# Mutating a nanobody against an Enterococcus faecium DUF4041 protein

Target, a DUF4041 domain-containing protein from Enterococcus faecium (possibly one domain of it): MLKLKEKEYIIDDAVSVPLILNKREKNNLKKKMLIPFDSEVKGLLNKLTNSNIDSTREKIIKIFDKINNLFKNDNAELRKGLLEFKLQELELHYSYLVKITEEKEQQKAIKE

Starting nanobody, numbered sequentially along the chain: EVQLVESGGGLVQAGGSLRLSCVASGINASLNSMAWYRQPPGNERDWVATIYDDLIIYADSVKGRFTVSRDNAKNTLYLQMNSLEPEDTATYYCWDRPNNIWGQGTLVTVSS

Backbone model:
């Protein structure tokens, strides 16, 4: 009972779906929304550079909006917490990219 | 139908401050899902900030200098712009994300 409530709470933090739906219907609707969102964000992270962080943030937000618009009539939405999580993931990837760039510049300066 | 009217633009010296207002009106007008954009002269519209409930995301170029806020009683979204630079010169627009409605914009000119 408690673990089932914790799982539903975690799912509710990422995606909101109608309570009237049965378990199979809820899971199917959540997957229909999460898979394309996760896939699009992953593609954007793979294209991340030192110079496109702001456009990447904007694109993640636009994908979030697009999916929520597509599922508006299903009374379903990706939740704010999921957007925050993906934007935090972006910041971590960006910080790593910047750090690698700085290490390459330091190595170049040492060799010269 | 949602209508957005920006105001508060003008001429300001570098280092100065301005506060822009975006007044939303009409059926289903709300300040929960909004964005600020700007269009520098002769350039594309650039993303500035997004607000979604209590989550506010800024472009790196304005982070720490610009602050988004809202007054729900006045149905007004604000953009407080501090430490203005000539590169901030643009027409500033607010955007109602769910309804895809834009204001007509307010011009900000930052002189050196």
């Amino acid at each position: 009972m408690l673990k089932l409530k914790e799982k539903e709470y975690i799912i509710d933090d990422a995606v909101s779906v109608p309570l009237i739906l049965n378990k199979r219907e809820k899971n199917n609707l959540k997957k229909k929304m999460l898979i394309p969102f996760d896939s699009e964000v992953k593609g954007l992270l793979n294209k991340l550079t030192n110079s496109n962080i702001d456009s990447t943030r904007e694109k993640i937000i636009k994908i979030f909006d697009k999916i929520n618009n597509l599922f508006k009539n299903d009374n379903a939405e990706l939740r704010k917490g999921l957007l925050e999580f993906k934007l935090q993931e972006l910041e971590l990837h960006y910080s790593y990219l910047v750090k690698i760039t700085e290490e390459k510049e330091q190595q170049k300066a040492i060799k010269e | 139908e949602v209508q957005l009217v920006e105001s508060g633009g003008g001429l300001v010296q570098a280092g100065g401050s301005l506060r822009l207002s975006c007044v939303a009106s009409g059926i289903n007008a709300s300040l929960n899902s909004m964005a600020w954009y700007r269009q520098p002269p002769g350039n594309e519209r650039d993303w500035v900030a997004t607000i979604y409930d209590d989550l506010i995301i800024y472009a790196d170029s304005v982070k720490g200098r610009f602050t988004v806020s809202r007054d729900n009683a006045k149905n007004t979204l604000y953009l407080q712009m501090n430490s203005l630079e000539p590169e901030d010169t643009a027409t500033y627009y607010c955007w109602d994300r769910p309804n895809n409605i834009w204001g007509q914009g307010t011009l900000v000119t930052v002189s050196s």

All structures and binding outcomes here are computed predictions, not measurements.

## Mutant 1: A59R

Binder Ala59, in CDR2, packs against target Asp54. With A59R, the binder is likely much looser than the starting design, and no reliable pose emerges. Arginine could pair with Asp54 but might also be repelled by target Arg57, so the cause is unclear. The starting sequence remains the working design.

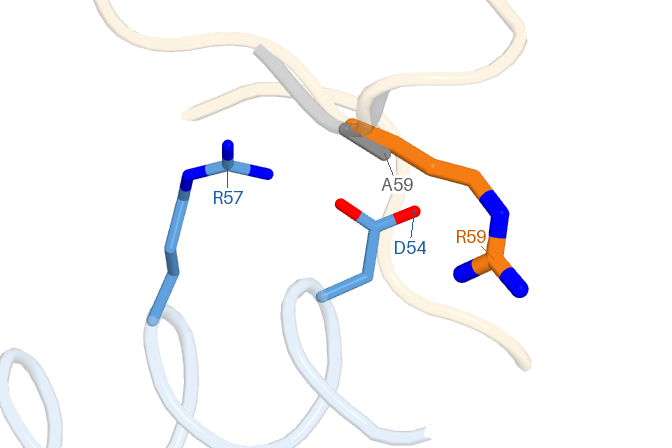
A59R overlaid on the earlier pose near target Asp54 and Arg57, with the old side chain gray, the new one orange and target residues blue. Only one of the repeated predictions is pictured each time, with dashes for its possible hydrogen bonds; only those that persist from model to model count as bonds in the text.

## Mutant 2: Y52L+D53S+Y58A

In the binder's CDR2, Tyr52 rests on target Phe64 and Lys80, Asp53 grazes Lys80, and Tyr58 grazes Arg57. This combination is predicted to hinder binding severely and is dropped. The model cannot place the mutant with confidence, and any of the three mutations could be responsible.

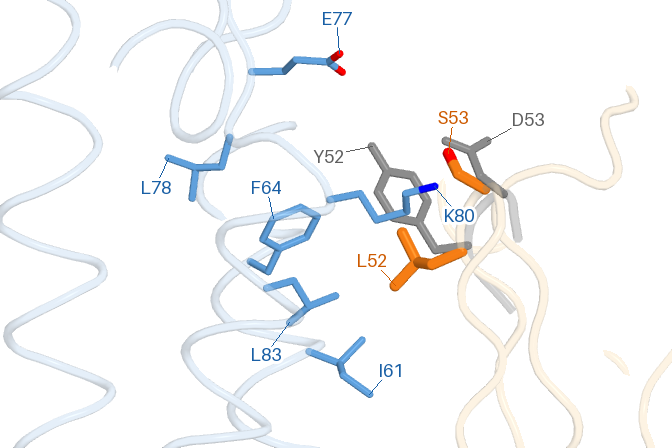
Y52L and D53S overlaid on the earlier pose near target Ile61, Phe64, Lys80 and Leu83.

## Mutant 3: Y52L

Here only binder Tyr52, against target Phe64 and Lys80, changes. The substitution enhances predicted affinity and becomes the working design.

Leucine keeps both contacts, although binder Leu55 loses its packing on target Leu83. A compact aliphatic side chain may fit better between the phenylalanine ring and the lysine's hydrocarbon stem. Mutant 2's loss therefore probably involves D53S, Y58A or both.

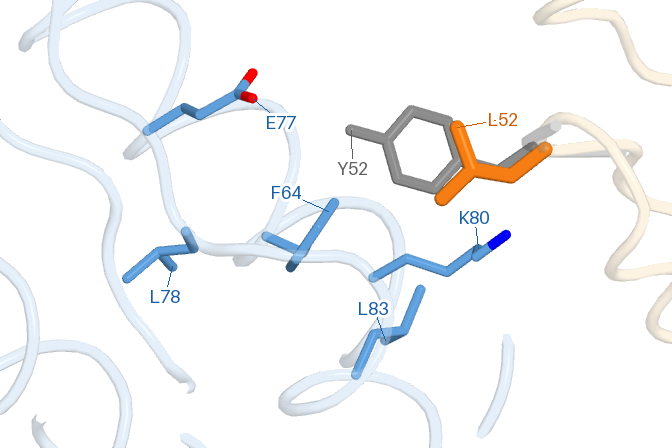
Y52L beside target Phe64, Lys80 and Leu83.

## Mutant 4: L52W+Y58L+R97G

Binder Leu52 packs on target Phe64 and Lys80, Tyr58 brushes Arg57, and Arg97 in CDR3 forms a salt bridge with Asp65. Per the model, these mutations greatly impair recognition, so they are discarded. No dependable complex is found. Tryptophan may crowd the site and glycine cannot make the bridge, but their effects are not separated.

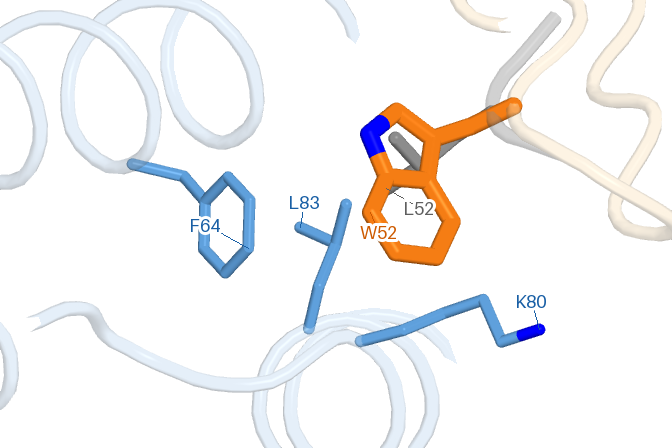
L52W overlaid on the earlier pose near target Phe64, Lys80 and Leu83.

## Mutant 5: R97Y

This mutation replaces binder Arg97, the partner of target Asp65. Predicted affinity falls sharply, and arginine stays. The mutant has no convincing pose. Tyrosine is large and can hydrogen-bond but lacks a positive charge, which suggests that the ion pair helps anchor the nanobody.

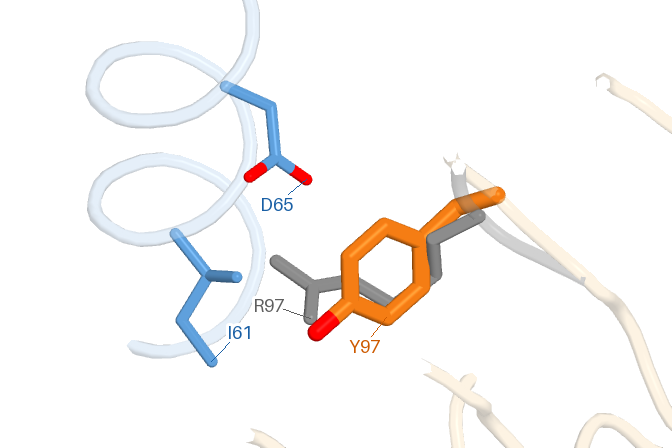
R97Y overlaid on the earlier pose near target Ile61 and Asp65.

## Mutant 6: L52F+D54N

Binder Leu52 lies against target Phe64 and Lys80, while binder Asp54 forms a salt bridge with that lysine. The mutant is likely far looser than the working design and is set aside. Its placement is uncertain. The starting design accommodates a ring at 52, so the lost charge is the likelier cause, though D54N is not tested alone.

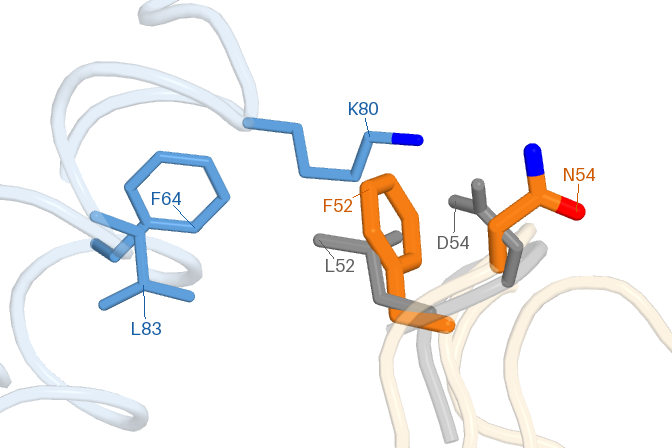
L52F and D54N overlaid on the earlier pose near target Phe64, Lys80 and Leu83.

## Mutant 7: S30N+A59R

Binder Ser30, in CDR1, has no stable target contact, and Ala59 packs on target Asp54. The pair is predicted to help binding and joins Y52L in the working design.

Arg59 keeps the packing and adds a salt bridge to target Asp54, while Asn30 makes no lasting contact. Binder Lys63 also comes near the like-charged target Arg57. The bridge plausibly explains the gain, yet A59R fares badly in mutant 1. Its value apparently depends on Leu52, Asn30 or both, for reasons the contacts do not reveal.

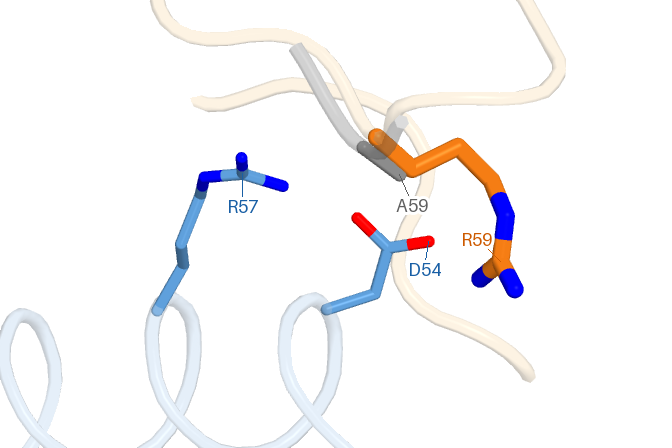
A59R beside target Asp54 and Arg57.

## Mutant 8: Y58R+R59H+R97S

Binder Tyr58 lightly touches target Arg57, while Arg59 and Arg97 pair with target Asp54 and Asp65. These substitutions greatly reduce predicted affinity and are not kept. No pose is well supported. Serine and mostly neutral histidine would give up two salt bridges, and Arg58 might repel target Arg57.

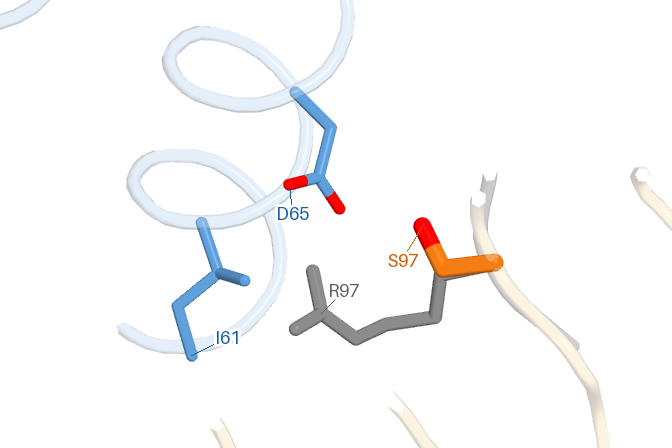
R97S overlaid on the earlier pose near target Ile61 and Asp65.

## Mutant 9: T50M+L52M+I57L

Three CDR2 residues change: Thr50 on target Ile61, Leu52 on Phe64 and Lys80, and Ile57 on Ile61 and Leu87. According to the model, recognition suffers badly, so the working design stands. The mutant cannot be reliably positioned. All three replacements are hydrophobic, hinting that this patch needs the right shape as well.

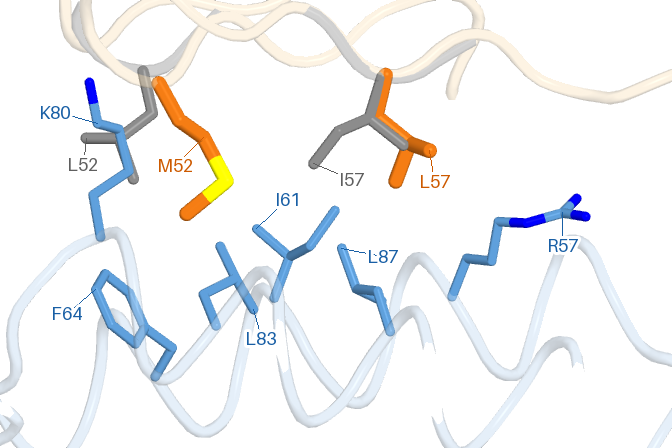
L52M and I57L overlaid on the earlier pose near target Ile61, Phe64, Lys80 and Leu87.

## Mutant 10: N28G+W95L

Binder Asn28, in CDR1, makes no persistent target contact, whereas Trp95 in CDR3 packs on target Lys62. Predicted affinity stays about level, and neither mutation is adopted here. Neither Gly28 nor Leu95 steadily touches the target, so the Lys62 contact appears dispensable.

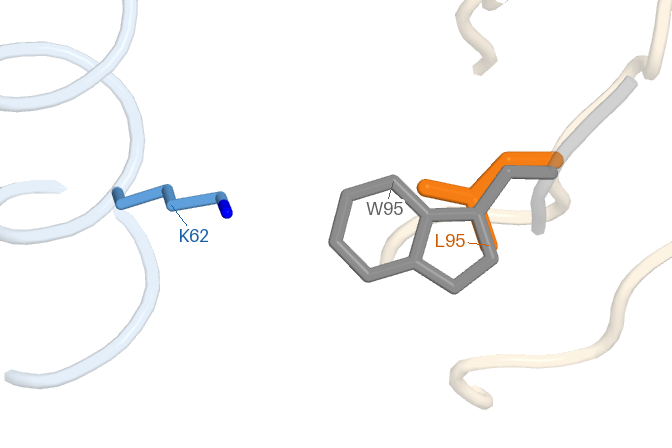
W95L beside target Lys62.

## Mutant 11: L52Y+R59A

These reversions replace binder Leu52, on target Phe64 and Lys80, and Arg59, paired with target Asp54. The binder is likely looser than the working design, which is retained.

Tyr52 and Ala59 still pack on the same partners, but the salt bridge is gone. The only remaining difference from the start is S30N, so that mutation alone does not reproduce the predicted gains.

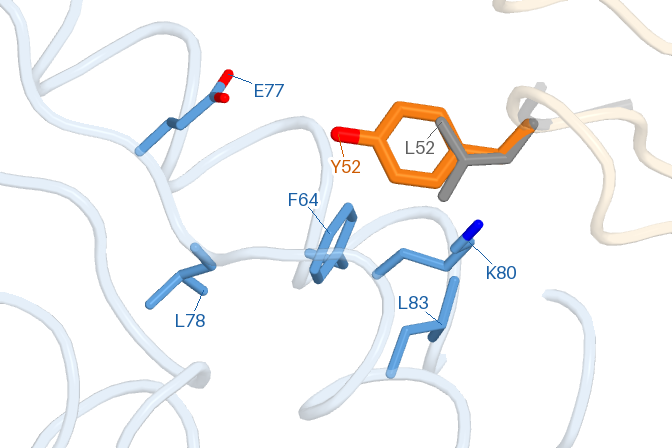
L52Y beside target Phe64, Lys80 and Leu83.

## Mutant 12: L55H+R59H

In CDR2, binder Leu55 packs on target Lys80 and Glu84, and Arg59 pairs with target Asp54. The two histidines are expected to hinder binding greatly and are rejected. No trustworthy pose results. A polar ring may sit poorly on the side-chain stems that Leu55 covers, and histidine is a weak stand-in for arginine's charge.

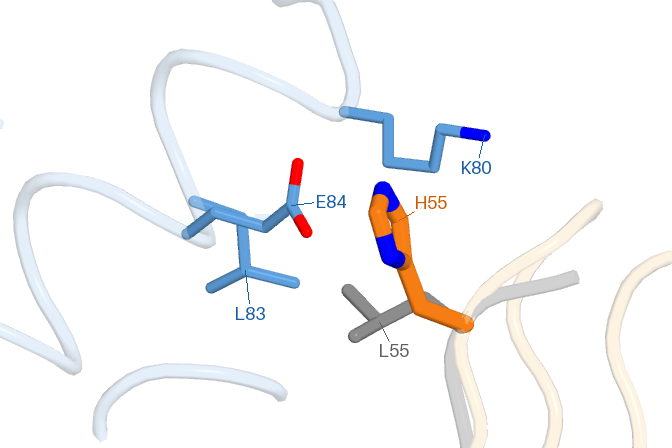
L55H overlaid on the earlier pose near target Lys80, Leu83 and Glu84.

## Mutant 13: W95L

Binder Trp95, which rests on target Lys62, now changes alone. The substitution is roughly neutral for predicted affinity, and the working design is unchanged. Leu95 again has no stable contact, supporting the view that this packing contributes little.

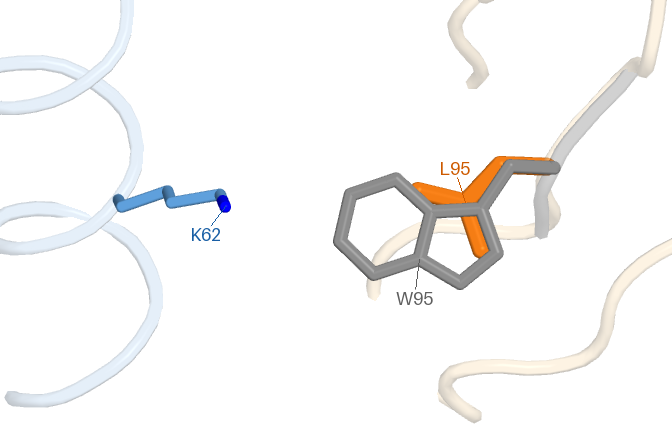
W95L, made singly, beside target Lys62.

## Mutant 14: L31I+I57V+W95L

Binder Leu31, in CDR1, has no regular target contact, Ile57 packs on target Ile61 and Leu87, and Trp95 packs on Lys62. Per the model, the combination probably enhances recognition, and it becomes the working design.

Ile31 and Leu95 make no lasting contacts, and Val57 only skims target Arg57 and Leu87. However, binder Leu55 regains its packing on target Leu83, perhaps because the smaller valine lets CDR2 settle. Since W95L alone is neutral, the gain probably requires L31I, I57V or both.

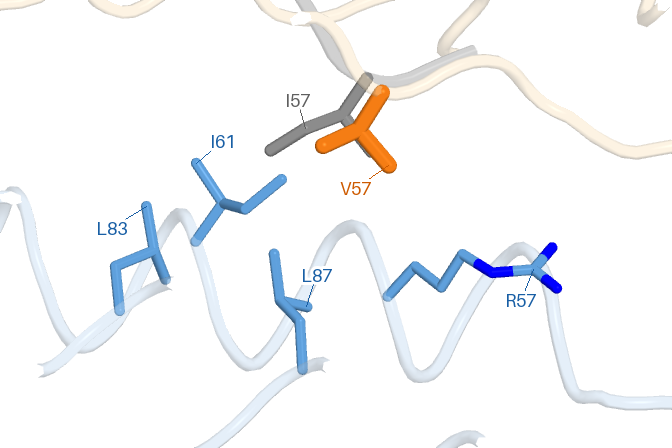
I57V beside target Arg57, Ile61, Leu83 and Leu87.

## Mutant 15: N100D

Binder Asn100, in CDR3, has no consistent contact with the target. Predicted affinity is essentially flat, and the mutation is not carried forward. Asp100 also finds no partner, which probably explains why the added charge matters little.

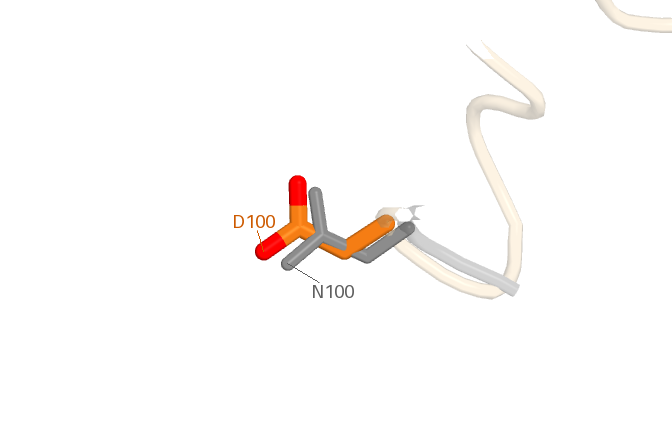
N100D, with no target residue close enough to be drawn.

## Mutant 16: N30S+L52R+L55F

Binder Asn30 has no stable contact, Leu52 packs on target Phe64 and Lys80, and Leu55 covers Lys80, Leu83 and Glu84. This mutant is likely much looser than the working design and is dropped. The model settles on no clear pose. Arg52 would bring a positive charge beside Lys80, and Phe55 may be too bulky.

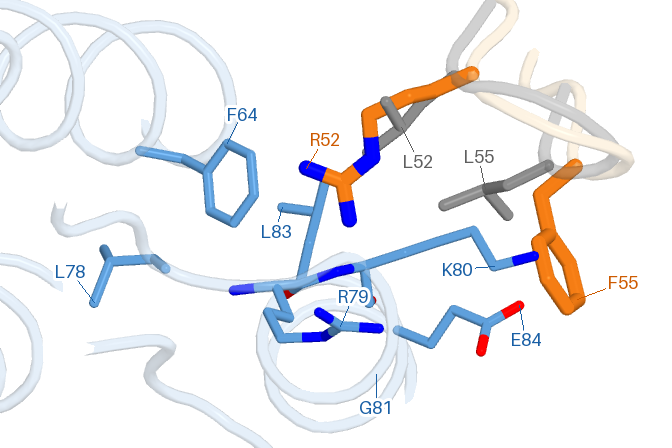
L52R and L55F overlaid on the earlier pose near target Phe64, Lys80, Leu83 and Glu84.

## Mutant 17: D54Q+R59Q+R97L

Binder Asp54, Arg59 and Arg97 form salt bridges with target Lys80, Asp54 and Asp65, respectively. Replacing them is predicted to hinder binding severely, so all three stay. No credible complex emerges. Neutral side chains cannot form these ion pairs, although the cost of each loss is unresolved.

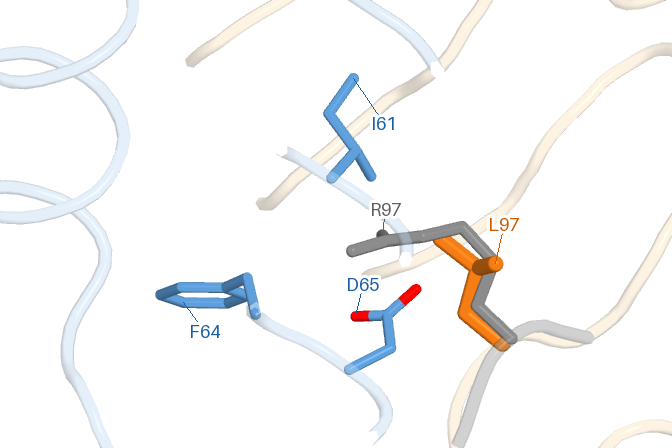
R97L overlaid on the earlier pose near target Ile61, Phe64 and Asp65.

## Mutant 18: I31V+R59A

Binder Ile31 has no steady hold on the target, while Arg59 both packs and pairs with target Asp54. The substitutions strongly reduce predicted affinity and are discarded.

The nanobody shifts on the target, leaving Ala59 in only marginal contact with Asp54 and Val31 still without a partner. Losing the bridge is the likelier cause, though an indirect effect of I31V remains possible.

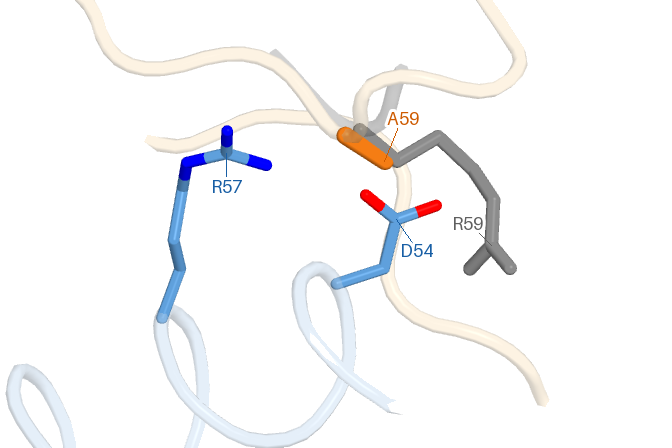
R59A beside target Asp54 and Arg57.

## Mutant 19: L52R+L55F

Binder Leu52 and Leu55 together cover target Phe64, Lys80, Leu83 and Glu84. In the model, this pair of mutations greatly impairs recognition, so both leucines remain. Again there is no reliable pose. Mutant 16's loss thus does not require N30S, and charge at 52, bulk at 55 or both probably disturb the packing.

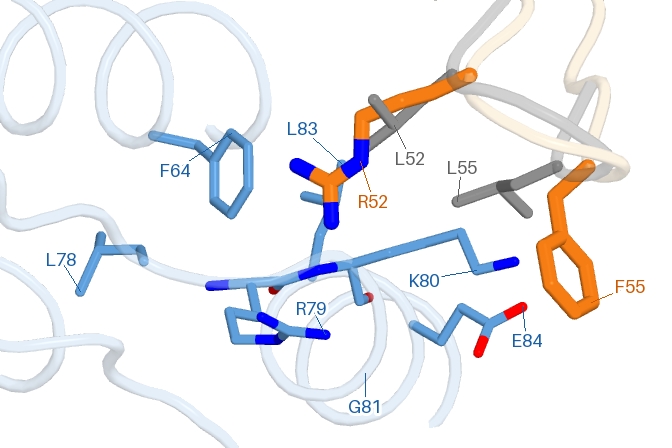
L52R and L55F overlaid on the earlier pose beside target Phe64, Lys80, Leu83 and Glu84.

## The final design

The best design is mutant 14, carrying S30N+L31I+Y52L+I57V+A59R+W95L. It is predicted to bind far better than the start, with moderate confidence in the modelled interface.

Final sequence: EVQLVESGGGLVQAGGSLRLSCVASGINANINSMAWYRQPPGNERDWVATILDDLIVYRDSVKGRFTVSRDNAKNTLYLQMNSLEPEDTATYYCLDRPNNIWGQGTLVTVSS

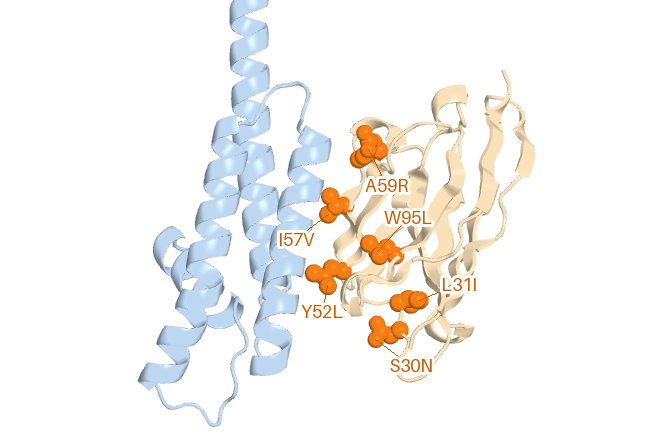
The final complex, with the target pale blue, the binder pale orange and side chains that differ from the start as orange spheres.

## What this target wants from a binder

The predictions favor complementary charges around a compact hydrophobic patch on the target's helices. Binder Arg97 pairs with target Asp65, binder Asp54 with target Lys80, and binder Arg59 with target Asp54. Only Arg97's importance is shown by a single mutation, and Arg59 appears useful only in a suitable background.

For packing, they favor leucine at binder 52 against target Phe64 and Lys80, and leucine at 55 against Lys80, Leu83 and Glu84. Thr50 rests on target Ile61, with valine accepted at binder 57.

The framework supplies further contacts that no mutant tests. Binder Tyr37 hydrogen-bonds to target Glu58, and Trp47 packs on target Asp54, Arg57 and Glu58. Binder Asp60 pairs with Arg57 and makes a backbone hydrogen bond to target Asp54 despite their like charges.

Binder positions 28, 95 and 100 tolerate the changes tried. The predictions argue against neutralizing the salt bridges or putting bulky or charged side chains at 52 and 55, though most of that evidence comes from combined mutations. They also suggest caution at Asp53 and Tyr58, whose light contacts may understate their roles.